Side-chain changes in a nanobody against a Pectobacterium ester cyclase

The nanobody covers a surface of the Pectobacterium ester cyclase made mostly of beta strands, where valine, methionine and aromatic side chains form a hydrophobic patch bordered by charged residues.

Target sequence: MNDNASLAAAFYQAFNANDHAAFDRLLAANWVNHPADPGQPNTPAGFKRAVAHTHAAFEGFHIDIEAVVAENDLVVCRIAMRGRHVGDFDRWKASGQQVRFSGMDMHRIEGGRISETWHFENFDGLKTEETA

Starting nanobody: EVQLVESGGGLVKPGGSLRLSCAASGFTVPDYYMFWFRQAPGKEREFVSAIYTGGSTYYADSVKGRFTISRDNAKNSLYLQMNSLRAEDTAVYYCVTVIFRGGKLNIYWGQGTLVTVSS

A model of the two together, with the target as the first chain:
Amino acid sequence: MNDNASLAAAFYQAFNANDHAAFDRLLAANWVNHPADPGQPNTPAGFKRAVAHTHAAFEGFHIDIEAVVAENDLVVCRIAMRGRHVGDFDRWKASGQQVRFSGMDMHRIEGGRISETWHFENFDGLKTEETA
Amino acid sequence: EVQLVESGGGLVKPGGSLRLSCAASGFTVPDYYMFWFRQAPGKEREFVSAIYTGGSTYYADSVKGRFTISRDNAKNSLYLQMNSLRAEDTAVYYCVTVIFRGGKLNIYWGQGTLVTVSS
Repeated sequence: MNDNASLAAAFYQAFNANDHAAFDRLLAANWVNHPADPGQPNTPAGFKRAVAHTHAAFEGFHIDIEAVVAENDLVVCRIAMRGRHVGDFDRWKASGQQVRFSGMDMHRIEGGRISETWHFENFDGLKTEETA
Repeated sequence: EVQLVESGGGLVKPGGSLRLSCAASGFTVPDYYMFWFRQAPGKEREFVSAIYTGGSTYYADSVKGRFTISRDNAKNSLYLQMNSLRAEDTAVYYCVTVIFRGGKLNIYWGQGTLVTVSS
């Protein structure tokens, strides 16, 4: 695993641990998310609050990295997210169910830190007849 | 054997429109995340738009409301309708996909098509 792929892996380790201090070492000070997390400013501080909210919404929340590619300054990760949906998350009302949903993140690495992240989630795993 | 071939670039006046096409071969477009990225002169590549396997679409804030990504499954092609073009949209536009094959994840880029927005 090259240094950039290792940095991306560390990002998910920090996310899984809800380790806000690790994000201070992993993210550039001017890091931006594409898009910003719902209800948060597009800053590392806003992202940390979104991570804490994710752990509150999903009991036992965990991200599995399914595949990684690093090319020049970009690292793309195919990921799977899982947990028990116990709190409201964006437009999705808590179902009480064990859920799994997928995503793909692309990270730009500059100076040994993540400077930008593009993220794409497939939230179909959160759908029920009562959610739309 | 994966190939992505962009077309439809050209010179257009501000406020004008262009439709970019990306012909794909070696894979089936609706089965994969498809992206448009662009690179302006002297700048890094930046995300423009994506369409994922379930059909949901995503846009960079700078193009939201002006650009529309779509696909034609019968033609195995990806499109970017660009309206209300601005000088800032001048860039080489790339069709991109990420494919898991042979036990690894791979990024594929097309050759790019130049869009120039100028008076």

Residues are numbered sequentially along each chain, not by an antibody convention. All structures and binding outcomes here come from computation, and none has been measured. Each candidate makes one change to the baseline, the best design so far.

1. What does Y33K do in the binder's CDR1, where the tyrosine rests against target M104? Prediction: It is expected to reduce affinity sharply. No reliable bound arrangement emerges, so the lysine's contacts are unknown. A flexible, charged side chain is probably a poor substitute for a ring beside methionine.

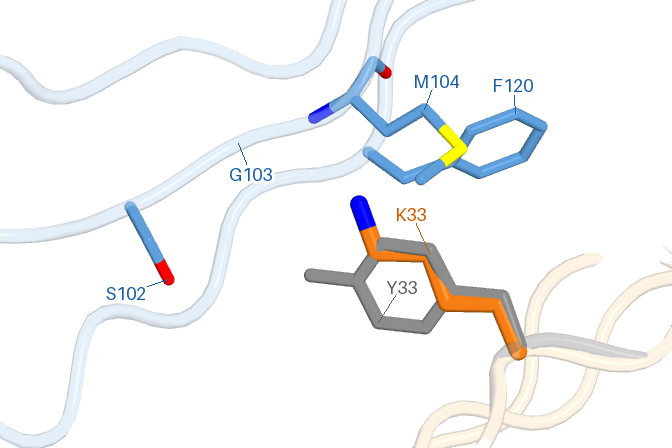
Y33K is overlaid on the baseline pose, with the old side chain in gray, the new one in orange and target S102, G103, M104 and F120 in blue. In every panel, a dashed line is a polar contact in that particular model; only those that persist from model to model count as bonds in the text.

2. How does L105Y fare in CDR3, where the leucine touches target A67, V68, V69 and V76? Prediction: The change is predicted to be strongly deleterious, and the nanobody cannot be placed with confidence. These small aliphatic residues plausibly form a surface that fits leucine but cannot accommodate a longer, rigid ring with a polar tip.

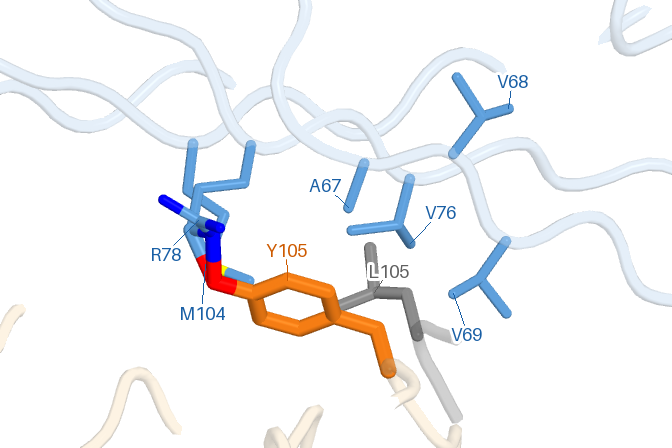
L105Y is shown with target A67, V68, V69 and V76.

3. Binder F35, in CDR1, lies against target F120. What follows from F35V? Prediction: The modelled interface deteriorates severely, leaving the binding pose uncertain. Valine keeps the hydrophobic character but is probably too short to replace the contact between the two rings.

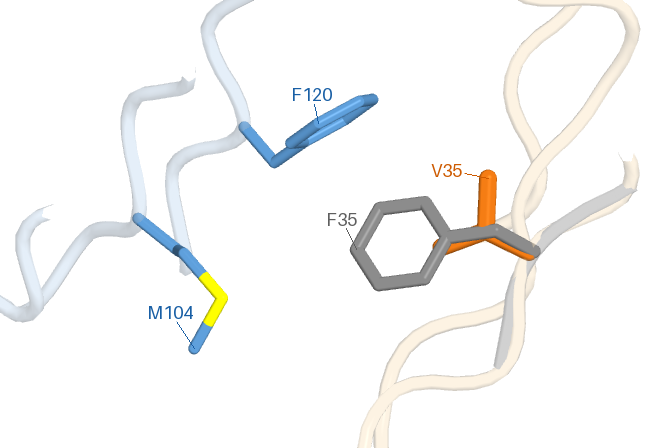
F35V is overlaid on the baseline pose beside target M104 and F120.

4. What about F35Y, which adds a hydroxyl to that same ring next to target F120? Prediction: This is also expected to reduce affinity greatly, and it yields no dependable complex. The hydroxyl may be crowded or buried without a partner. Together with the valine result, this suggests that the site needs both the size and the nonpolar edge of phenylalanine.

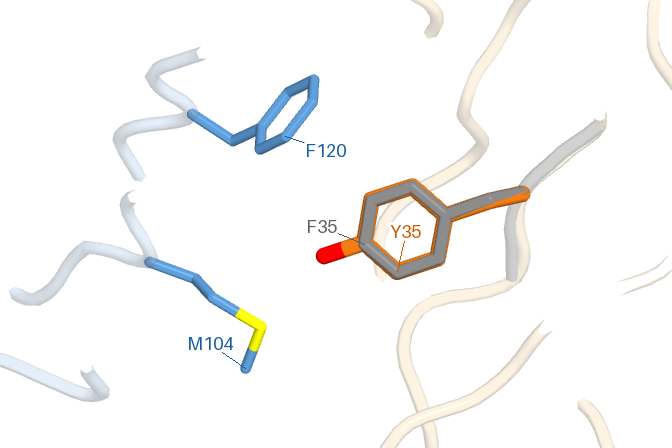
F35Y is placed on the baseline pose near target M104 and F120.

5. In CDR2, binder Y52 contacts target N122. What is the effect of Y52L? Prediction: The modelled interface improves greatly, and this candidate becomes the baseline. The leucine meets target F120 instead, joining binder F35, F47, A50 and Y58 around that ring. A compact, branched side chain seems to complete this hydrophobic cluster better than tyrosine does.

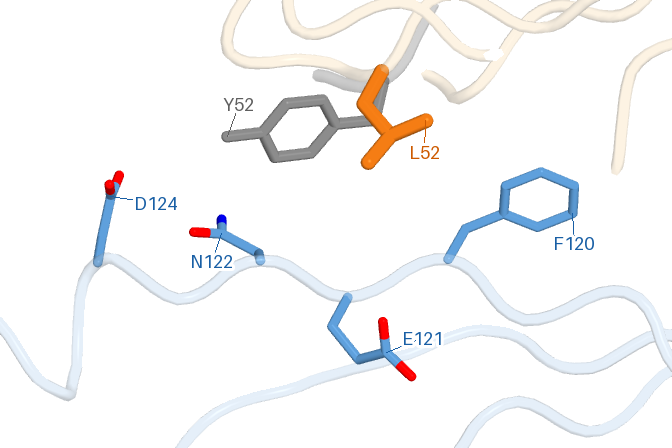
Y52L appears with target F120, E121, N122 and D124.

6. With L52 carried forward, what does V98Y do in CDR3, where the valine sits against target V76 and M104? Prediction: It is predicted to be highly deleterious, with no trustworthy pose. The valine lies in the midst of the hydrophobic patch, where there is probably too little room for tyrosine.

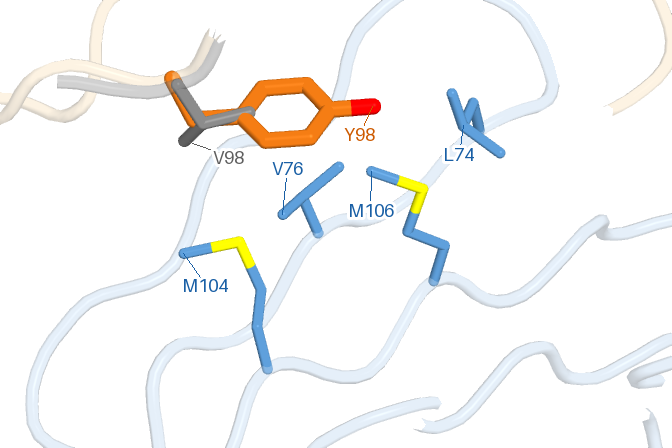
V98Y is overlaid on the baseline pose among target L74, V76, M104 and M106.

7. How does L105Y behave on the baseline containing L52, where binder L105 still touches target A67, V68, V69 and V76? Prediction: Once again it is expected to reduce affinity steeply, and the complex is unresolved. The apparent preference for leucine holds with either residue at binder position 52, as a local problem of fit would imply.

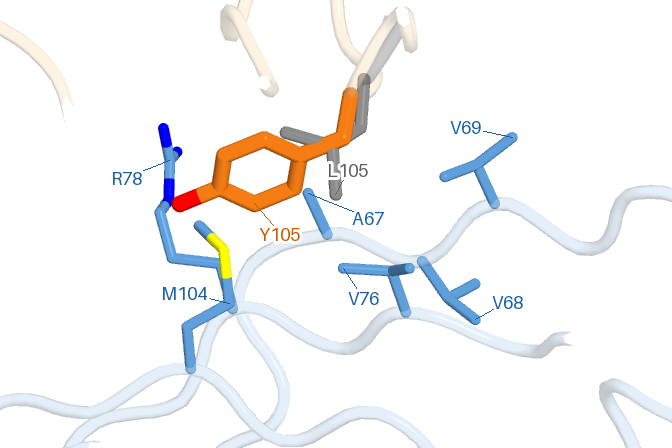
L105Y is laid onto the baseline pose beside target A67, V68, V69 and V76.

8. Binder Y58, in CDR2, leans on target F120. What happens when Y58F removes its hydroxyl? Prediction: The change is predicted to be deleterious, although the ring still reaches F120. In the starting design, the tyrosine hydrogen-bonds to the backbone of target E121. Losing that option could explain the result, but the bond is not evident in the current baseline, so the inference is tentative.

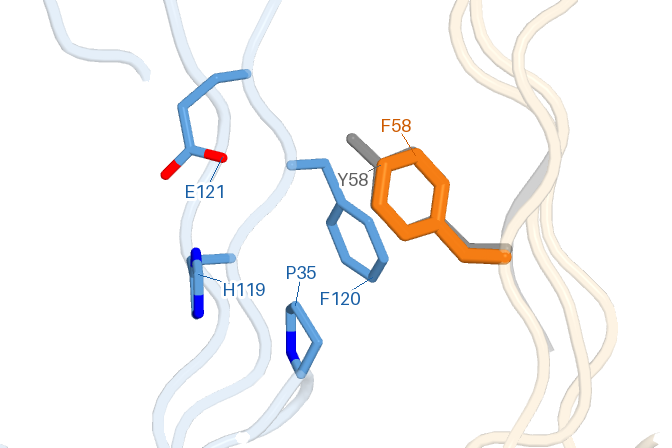
Y58F is shown with target P35, H119, F120 and E121.

9. What comes of A50L, which enlarges a CDR2 alanine in contact with target F120? Prediction: The modelled interface deteriorates drastically, and no convincing pose remains. Alanine already reaches the target ring, so three more carbons probably crowd the cluster around it.

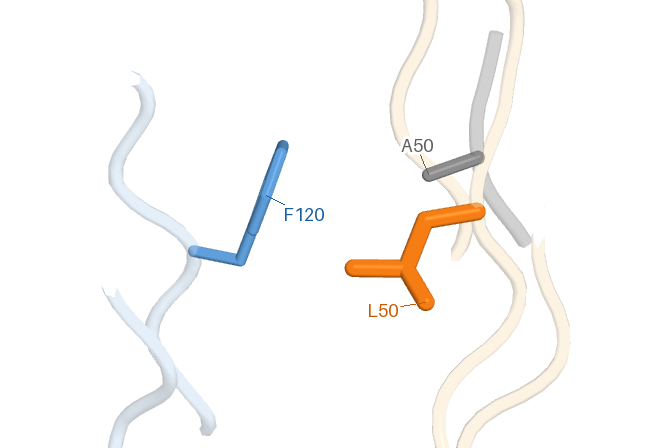
A50L appears next to target F120.

10. Binder L52 rests on target F120. How does L52F compare? Prediction: It is expected to reduce affinity. The phenylalanine keeps the F120 contact and also touches target E121, so lost contacts do not explain the decline. A flat ring may simply fit this space less well than a branched chain.

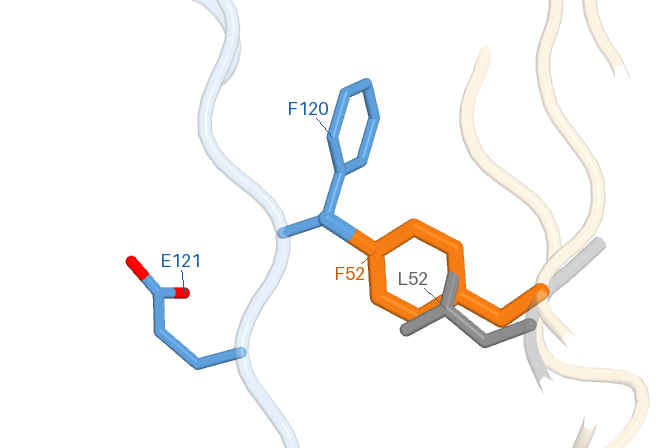
L52F is drawn with target F120 and E121.

11. In the current baseline, binder Y33 touches both M104 and F120 of the target. What does Y33T do? Prediction: This change is predicted to be strongly deleterious, and the nanobody's placement becomes uncertain. Threonine has a hydroxyl too, but it probably lacks the reach and broad face needed to span the two target residues.

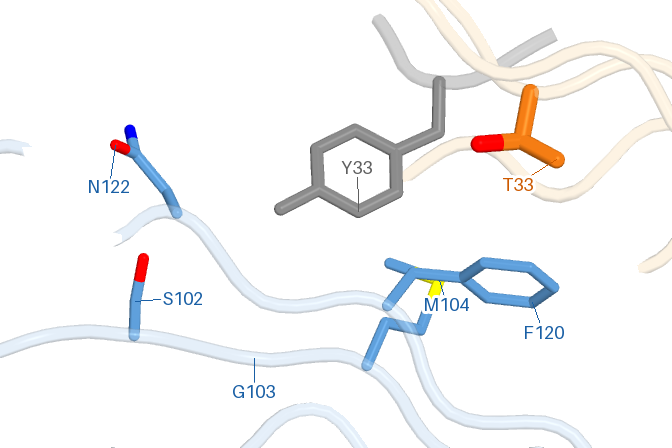
Y33T is overlaid on the baseline pose near target S102, G103, M104, F120 and N122.

12. What if L52W puts tryptophan where the binder's leucine meets target F120? Prediction: The modelled interface deteriorates. Tryptophan still touches F120, but binder F47 loses its own contact with that ring, suggesting that the added bulk disturbs the cluster. Leucine thus ranks above tyrosine, phenylalanine and tryptophan here, and it stays.

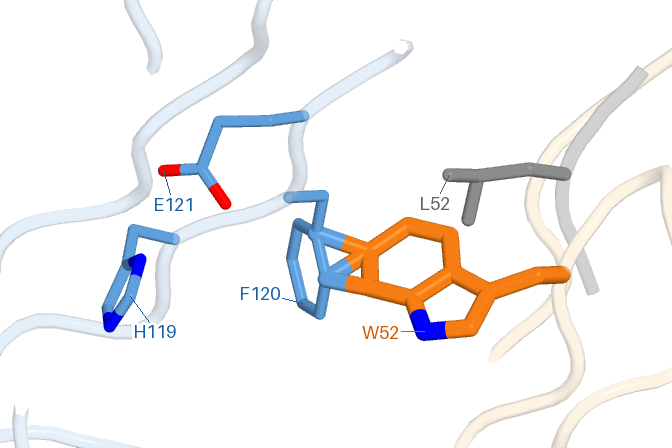
L52W is shown beside target H119, F120 and E121.

13. Binder G54, in CDR2, has no consistent contact with the target. What is the effect of G54D? Prediction: It is expected to enhance affinity, and it joins L52 in the baseline. The aspartate lies against target N122, while binder F35 gains a contact with target M104. The new carboxylate is also near target D124, which should repel it, so the added packing may outweigh an electrostatic cost. Replacing glycine could also steady the loop.

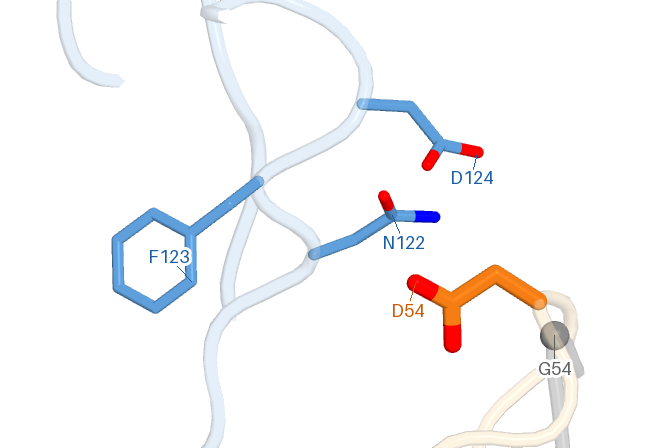
G54D appears with target N122, F123 and D124.

14. With L52 and D54 in place, what follows when Y33F removes the hydroxyl from the binder ring touching target M104 and F120? Prediction: The modelled interface deteriorates sharply. Both ring contacts persist, while elsewhere binder E44 no longer rests against target R108. These differences do not readily explain so large a drop. Taken with lysine and threonine, the result suggests that the position needs the ring and its hydroxyl together.

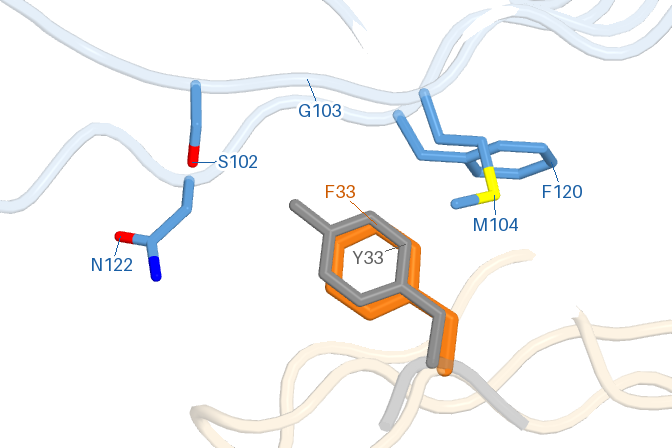
Y33F is drawn with target S102, G103, M104, F120 and N122.

15. Binder I107, in CDR3, contacts target V69, E71 and V76. How does I107H fare? Prediction: It is predicted to be severely deleterious and gives no reliable pose, so isoleucine stays. Histidine could in principle pair with the glutamate, but its polar ring probably suits the two valines poorly.

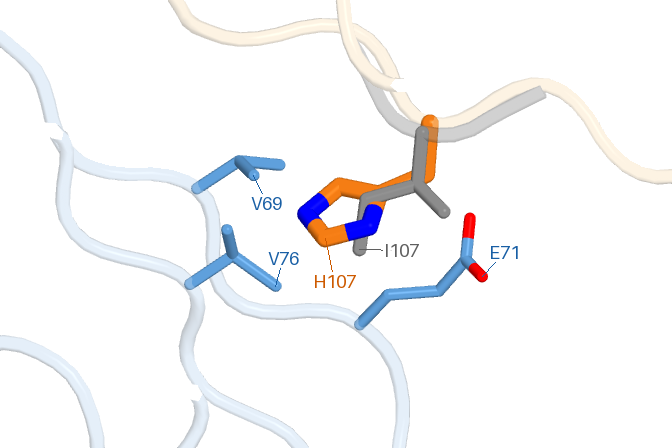
I107H is overlaid on the baseline pose beside target V69, E71 and V76.

The best design overall carries Y52L and G54D. Its interface is modelled with confidence, and its predicted binding is far better than that of the starting nanobody.

Final nanobody: EVQLVESGGGLVKPGGSLRLSCAASGFTVPDYYMFWFRQAPGKEREFVSAILTDGSTYYADSVKGRFTISRDNAKNSLYLQMNSLRAEDTAVYYCVTVIFRGGKLNIYWGQGTLVTVSS

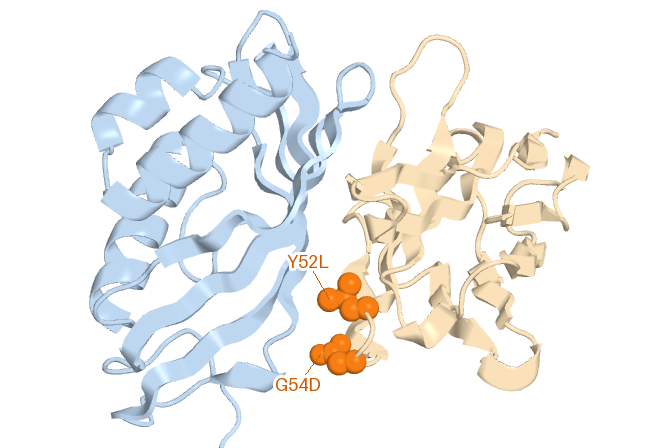
The whole final complex shows the target in pale blue and the binder in pale orange, with side chains that differ from the start as orange spheres.

What does this target want from a binder? The predictions favor closely fitted hydrophobic packing in two adjoining areas. In one, binder Y33, F35, F47, A50, L52 and Y58 surround target F120, with Y33 and F35 also covering target M104. Among the residues compared, the preferences are tyrosine at 33 and 58, phenylalanine at 35, a small alanine at 50 and a branched leucine at 52. In the other area, the aliphatic CDR3 residues V98, L105 and I107 cover target V76 and its neighbors.

Polar contacts line the edge, where aspartate is favored over glycine at binder position 54. In the final model, binder E44 forms a salt bridge with target R108, and binder R45, Y58 and W109 hydrogen-bond to target R108, the E121 backbone and E71, respectively. No candidate alters the framework residues, so their contribution is untested.

The predictions argue against extra bulk at binder positions 50, 98 and 105, aromatic rings at 52, histidine at 107, and the loss of the ring at 33 or 35. Even tyrosine and phenylalanine are not interchangeable on this surface: the models favor keeping the hydroxyl at 33 and 58 and leaving it off at 35.